# Designing a minibinder for Paenibacillus alvei transglycosylase

Target, transglycosylase from Paenibacillus alvei: MSGIVTTCDTGCGKQFTIDDFQHLDVDNGKVKTYFICPHCKQEYLVFYADDEVRRLQWNIGVVQQLFADPRANHIEAARMESKIKEAIKARMDELRIQIEGEATT

Starting binder: NLIDLAKMSREEMIEFMRRVLIRLRRREKMSDEEIESIYQQLQQFFAKQGAGRLARGMGDNFFFVRFDDKRDKLIFLIEIFLDILERQ

This is the structural model for those sequences.
């Protein structure tokens, strides 16, 4: 699939294509995922992930497959999906605060 | 047959993409022409959104959930699109 075109709004203002992601081990099983504007090297954080985030991402993938099954309860699948999305967002926020707060402190 | 998001209101764009998302998740048939049209519209939208907002949408929408299928990638892009619009 072709990369995604966007604008470097925090940096140089030029358009660029997101087609490579950087993965950096930042603390014992925690990985920073980000991309870079090729023109000015501005970094754009996508997320931090640990084993809990990766487990939740696998779990939501399983739930999302239920929408392709016409015999599944799609209302319940949507409720499960929503709960897992909230858990992923909460854990990613905790990691960001922990990692970036420690660096600042 | 080809869509133009630029001619739609915010609510029309959200409703349209919600319907597309449902079709993709249910594995309903979609022509290659329709899929490419939606992809092109999403690219034009993301080009205008700024990388910071796009990065947040990617993180919030499960960046690593199976990207080896074109339809799954399109599902992911539509989820980012909806997340961005619904926050406005």
């Amino acid at each position: 699939m072709s990369g995604i075109v966007t604008t470097c709004d925090t940096g140089c203002g030029k358009q660029f294509t997101i087609d490579d992601f950087q993965h950096l081990d930042v603390d014992n099983g925690k990985v920073k995922t980000y991309f870079i504007c090729p023109h000015c090297k501005q970094e754009y954080l996508v997320f931090y992930a640990d084993d809990e985030v990766r487990r939740l991402q696998w779990n939501i993938g399983v739930v999302q497959q239920l929408f392709a099954d016409p015999r599944a309860n799609h209302i319940e699948a949507a409720r499960m999906e929503s709960k897992i999305k909230e858990a992923i967002k909460a854990r990613m926020d905790e990691l960001r605060i922990q990692i970036e707060g420690e660096a600042t402190t | 047959n080809l869509i133009d998001l630029a001619k739609m209101s915010r609510e029309e764009m959200i409703e349209f993409m919600r319907r597309v998302l449902i079709r993709l998740r249910r594995r309903e048939k979609m022509s290659d022409e329709e899929i490419e049209s939606i992809y092109q519209q999403l690219q034009q939208f993301f080009a205008k959104q700024g990388a910071g907002r796009l990065a947040r949408g990617m993180g919030d929408n499960f960046f690593f959930v199976r990207f080896d299928d074109k339809r799954d990638k399109l599902i992911f892009l539509i989820e980012i699109f909806l997340d961005i619009l619904e926050r406005q």

All structures and binding outcomes here are computed predictions, not laboratory measurements.

## Trial 1: A51Y and R66T

With A51Y and R66T, predicted affinity falls sharply. Binder A51, in helix 3, nestles against target F16, F35 and Y44. Tyrosine reaches target L45 but loses F16 and the backbone hydrogen bonds to T6 and T7, suggesting it is too bulky. Binder position 66 makes no lasting contact either way. The starting design stays.

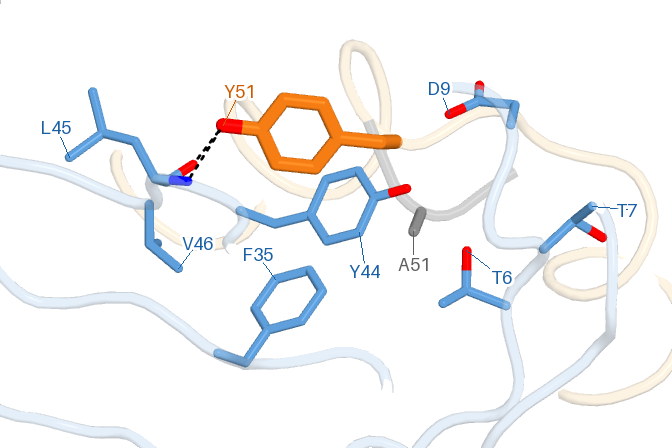
A51Y near target T6, T7 and L45, with the old side chain gray, the new one orange and target residues blue. These views use one predicted model apiece and draw its polar contacts as dashes; the description keeps to bonds found in a majority of the models.

## Trial 2: Y39E, A47S and F62R

Y39E, A47S and F62R leave predicted affinity about level and are not kept. Binder E39 loses a hydrogen bond to target G3, S47 preserves alanine's contacts, and R62 gives up packing against target I60, K85 and I88. New contacts elsewhere, with target F21 and G3, may compensate.

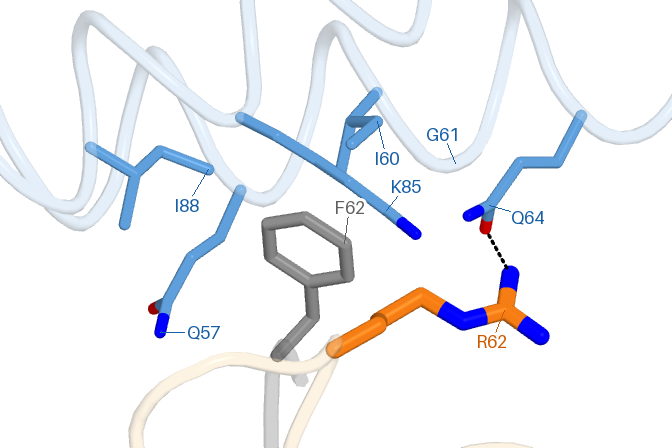
F62R beside target I60, Q64, K85 and I88.

## Trial 3: R25I and G59I

The R25I and G59I variant is expected to be a much weaker binder. In helix 1, binder R25 lies against target F67 and forms a salt bridge with E81; isoleucine only grazes F67. Binder I59 gains contact with target V46. The lost charge pair is a plausible cause, though neither swap is tested alone.

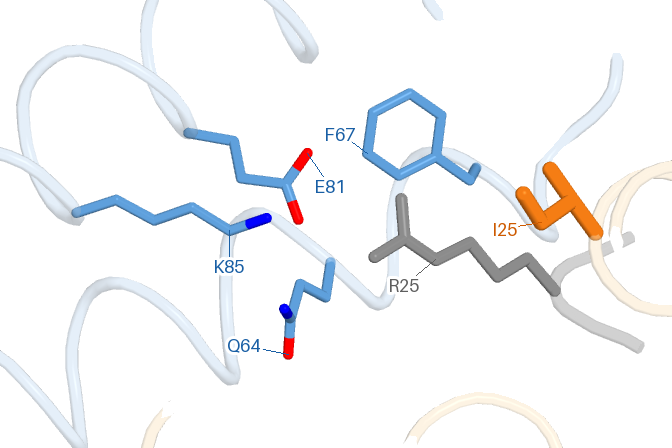
R25I near target F67, E81 and K85.

## Trial 4: F63M and K70R

F63M and K70R make little difference to predicted affinity and are set aside. Binder loop residue 63 loses its packing against target F21, while R70 in helix 4 picks up target M1, perhaps an even trade.

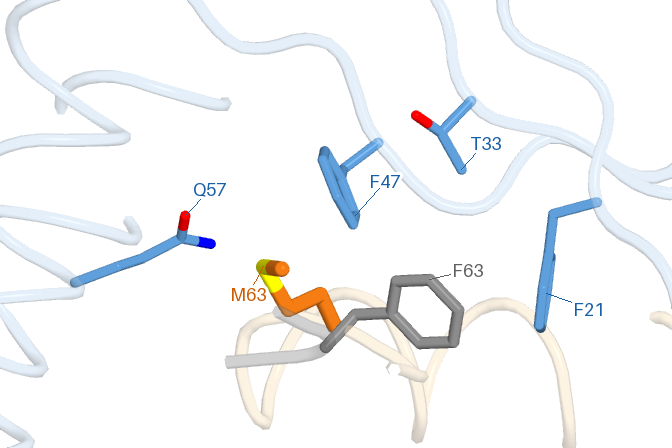
F63M with target F21, F47 and Q57.

## Trial 5: R25W, A47F and V65N

R25W, A47F and V65N are predicted to destabilize the complex. Binder W25 covers target Q64 and F67 but cannot form the salt bridge to E81. In helix 2, binder F47 rests against target V5, T7 and Q15, without alanine's backbone hydrogen bonds. Binder position 65 loses only a marginal contact. Added packing apparently fails to replace the polar bonds.

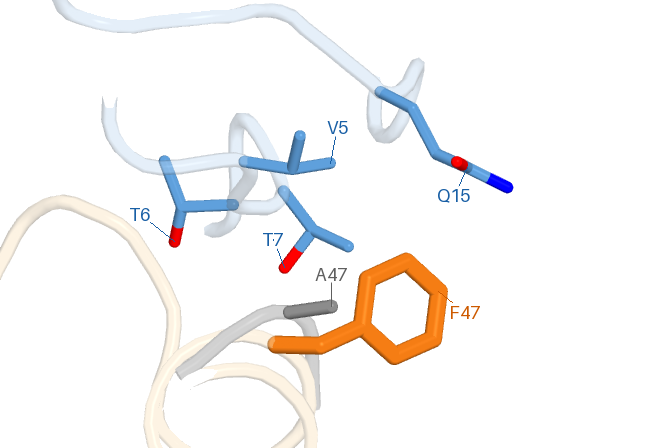
A47F beside target V5, T7 and Q15.

## Trial 6: Y39R and F64E

Predicted affinity holds steady with Y39R and F64E, and neither is kept. Binder R39 loses the hydrogen bond to target G3, and E64 abandons phenylalanine's packing against target H23, T33 and F47. Both aromatic rings seem dispensable.

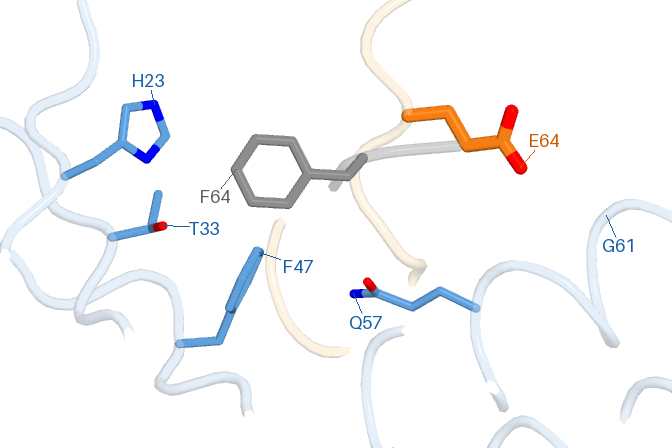
F64E near target H23, T33, F47 and Q57.

## Trial 7: A55D, D60W and F63M

A55D, D60W and F63M lower predicted affinity. Binder D55 loses alanine's contact with target F35, a ring that offers a carboxylate little. Binder residue 60 leaves target K89 for a hydrophobic patch including I18, F21 and V46, which suggests a rearranged interface. Binder M63 retains contact with target F21.

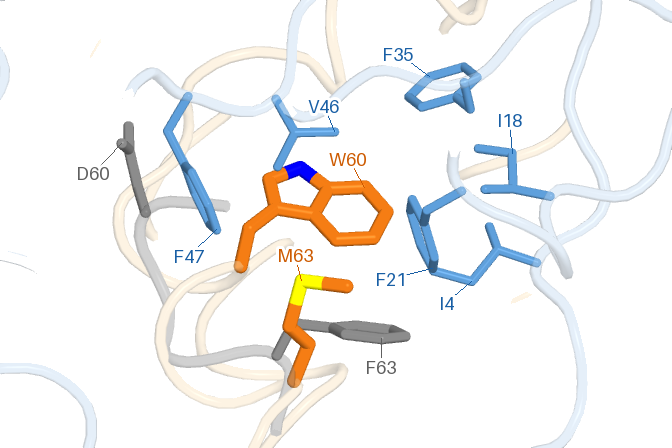
D60W and F63M near target I18, F21 and V46, with the old binder overlaid on the new pose.

## Trial 8: A51E, L54Q and G59I

A51E, L54Q and G59I are predicted to destabilize the complex severely. The variant cannot be placed reliably, so its contacts offer no explanation. Beforehand, binder A51 and L54 meet nonpolar target residues including F16, F35 and I18, where charged or polar replacements probably fit poorly.

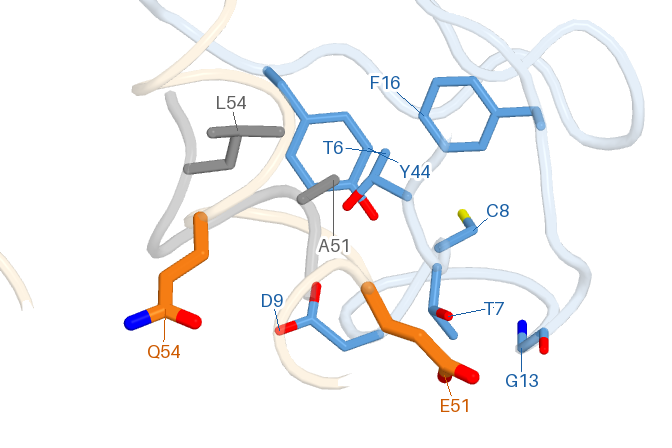
A51E and L54Q near target T6, D9 and F16, with the variant overlaid on the earlier design's pose.

## Trial 9: D60Y and F63H

With D60Y and F63H, predicted affinity rises, making this the best design so far. Binder Y60 stays against target K89 and adds a hydrogen bond to D93. Binder residue 63 moves from target F21 to I60 and Q64, hydrogen bonding with the latter. Binder D83 also gains a salt bridge to target K89. Rings with polar groups may suit these partly polar target helices. Both swaps carry forward.

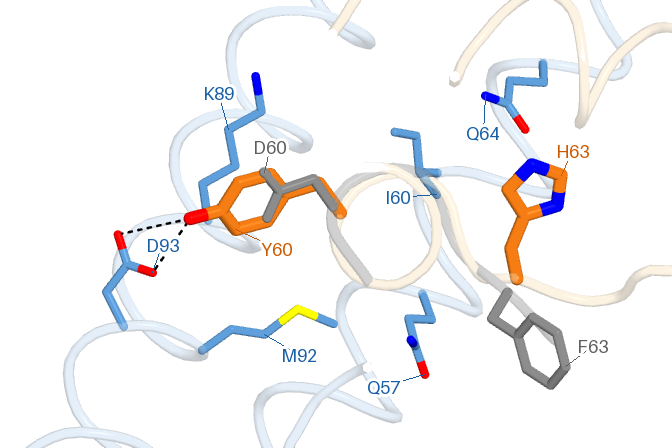
D60Y and F63H with target I60, Q64, K89 and D93, the old binder superimposed on the new pose.

## Trial 10: Y60W and H63F

The Y60W and H63F variant is expected to be a weaker binder than the best design so far. Both new rings find packing partners, but the hydrogen bonds to target D93 and Q64 disappear. Aromatic bulk alone seems insufficient in this loop, and the binder keeps Y60 and H63.

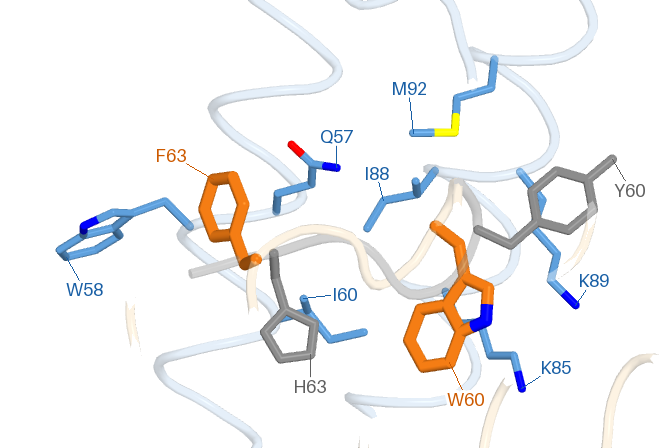
Y60W and H63F near target Q57, I60, K85 and K89.

## Trial 11: R25G, F62D and F67I

Predicted affinity falls steeply with R25G, F62D and F67I. Binder G25 loses all of arginine's contacts, including the salt bridge. Binder F62 lies against target F21 and F47 in the best design so far, and aspartate retains only F47. Binder position 67 has little contact to lose. The bond from binder Y60 to target D93 also breaks, so the cost may be shared.

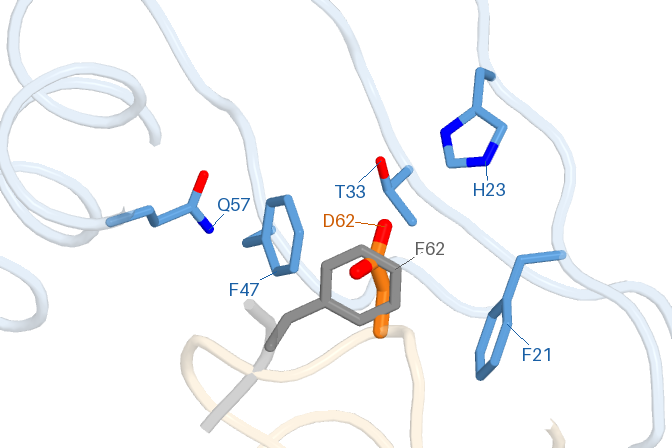
F62D beside target F21, F47 and Q57.

## Trial 12: R25K, Q43M and A51G

R25K, Q43M and A51G leave the complex's predicted stability essentially unchanged and are not adopted. Binder K25 preserves the salt bridge to target E81. Binder M43 trades hydrogen bonds for packing against target I4. Binder G51 loses its aromatic neighbours but keeps backbone bonds to target T7 and D9, suggesting that smallness matters more there than the methyl group.

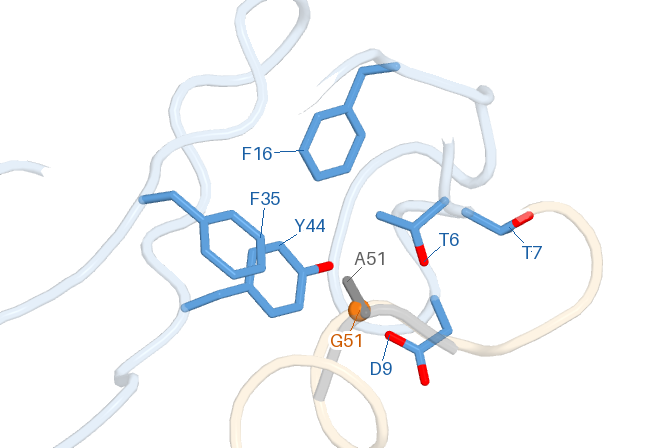
A51G among target T7, D9, F16, F35 and Y44.

## Trial 13: R25A, A55G and M58K

R25A, A55G and M58K are expected to give a far weaker binder. Binder A25 cannot pair with target E81. In helix 3, G55 loosens its contact with target F35 and loses V46, while binder K58 forfeits methionine's packing against target I4, I18 and F21. That greasy patch is probably a poor home for a charge, although no swap is isolated.

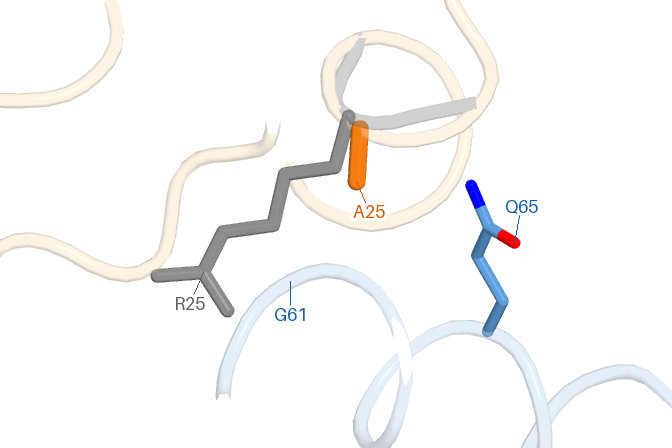
R25A near target G61 and Q65, with the old binder overlaid on the new pose.

## Trial 14: F46R, Y60F and L77Y

F46R, Y60F and L77Y are predicted to destabilize the complex. Binder R46 only brushes target I4, where phenylalanine sits firmly, and nearby binder Q43 loses its hydrogen bonds. Lacking a hydroxyl, binder F60 cannot bond to target D93. Binder Y77 still meets target I4, so the other swaps look the likelier causes.

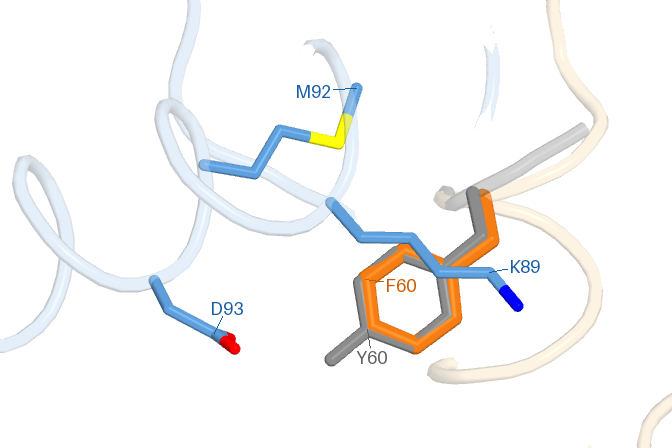
Y60F with target K89, M92 and D93.

## Trial 15: G59W, F64M and E79Q

Predicted affinity falls with G59W, F64M and E79Q. Binder W59 gains contacts with target V46, F47, M92 and R96, but neighbouring binder M58 shifts off target I4 and I18. Binder M64 loses target W58, and binder Q79 sheds both an unfavorable approach to target E81 and a hydrogen bond to target Q64. These mixed changes identify no clear cause.

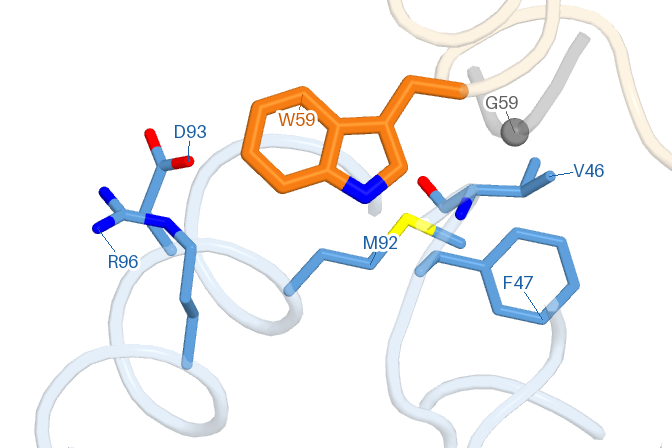
G59W beside target V46, F47, M92 and R96.

## Trial 16: A51S and A55Y

The A51S and A55Y design is expected to be a weaker binder. Binder S51 still hydrogen bonds to target T6, T7 and D9 but loses F16. Binder Y55 exchanges target F35 for L45, and binder L54 comes away from target T6 and I18. The added bulk may keep helix 3 from seating closely.

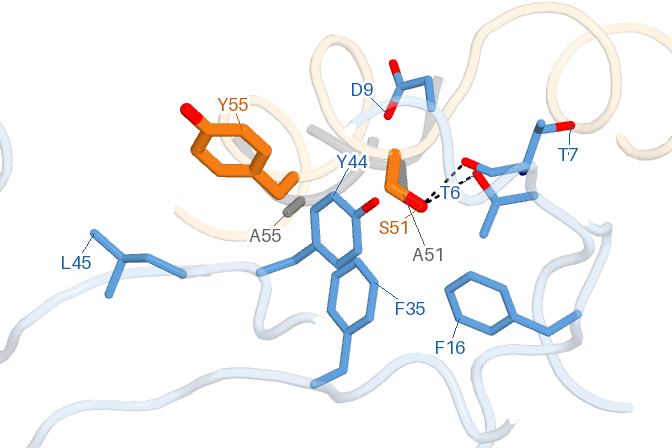
A51S and A55Y near target T6, F16, F35 and L45.

## Trial 17: Q43N, G52R and G59R

Q43N, G52R and G59R are predicted to stabilize the complex, and all join the best design so far. The shorter binder N43 keeps its hydrogen bonds to the backbone of target G3 and V5 and adds packing against V5. Binder R52 bonds through its own backbone to target D9. Binder R59 lies along target V46 and bonds to the backbone of L45 and V46, a good use of arginine's long reach and donor groups. Any of these swaps could supply the gain.

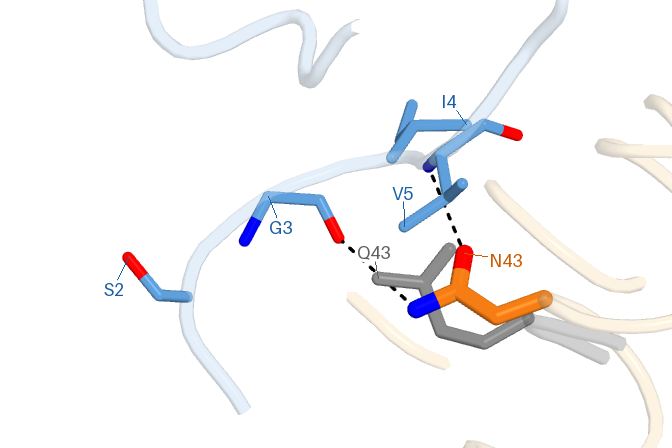
Q43N alongside target S2, G3, I4 and V5.

## Trial 18: R26L, Y39N and Q49M

With R26L, Y39N and Q49M, predicted affinity stays about the same, and the swaps are dropped. Binder positions 26 and 49 only skim the target before and after. Binder N39 loses tyrosine's contacts with target M1, S2 and G3, again suggesting they contribute little.

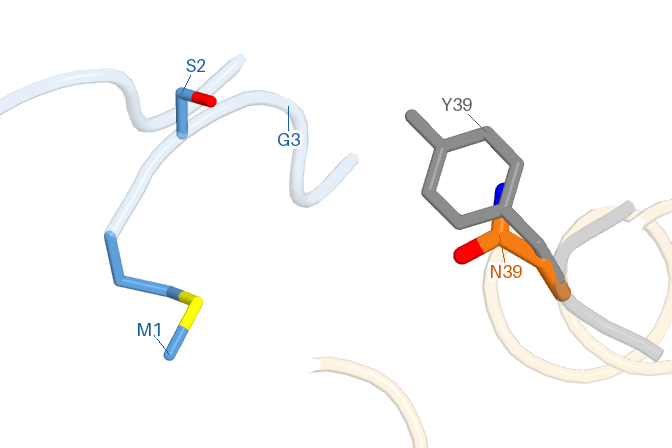
Y39N near target M1, S2 and G3.

## The resulting design and what the predictions favor

The best design overall comes from trial 17 and carries Q43N, G52R, G59R, D60Y and F63H: NLIDLAKMSREEMIEFMRRVLIRLRRREKMSDEEIESIYQQLNQFFAKQGARRLARGMRYNFHFVRFDDKRDKLIFLIEIFLDILERQ

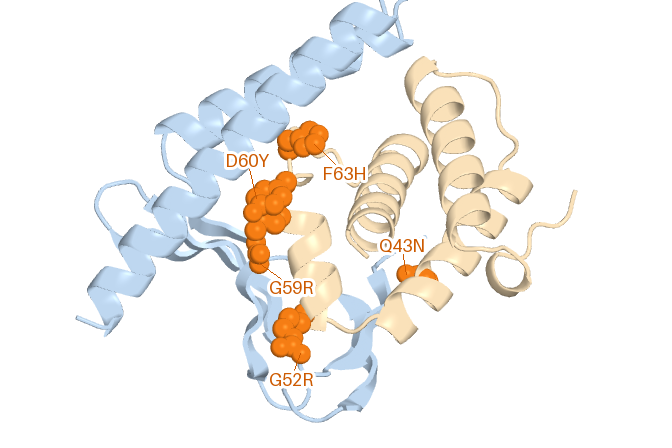
The final complex, with the target pale blue, the binder pale orange and side chains changed from the start as orange spheres.

Every trial combines swaps, so preferences at single positions are inferences.

In binder helix 3, the predictions favor small residues at 51 and 55, which appear to let the helix sit close to target T7, D9 and F35. Alanine serves at both, and glycine is tolerated at 51. Binder positions 54 and 58 do best as nonpolar leucine and methionine. Arginines at 52 and 59 with asparagine at 43 are favored as a set, whereas isoleucine and tryptophan at 59 appear only in designs predicted to bind more weakly.

Against the target's helices, the predictions favor a long, positive side chain at binder 25 to pair with target E81. They also favor hydrogen-bonding rings in the binder's loop: tyrosine at 60 for target D93 and histidine at 63 for target Q64. Phenylalanine at binder 46 looks worth keeping, while position 39 is permissive.

The predictions argue against removing the charge at binder 25, crowding or charging 51 and 55, making 54 or 58 polar, and trading the loop's hydrogen bonds for hydrophobic bulk.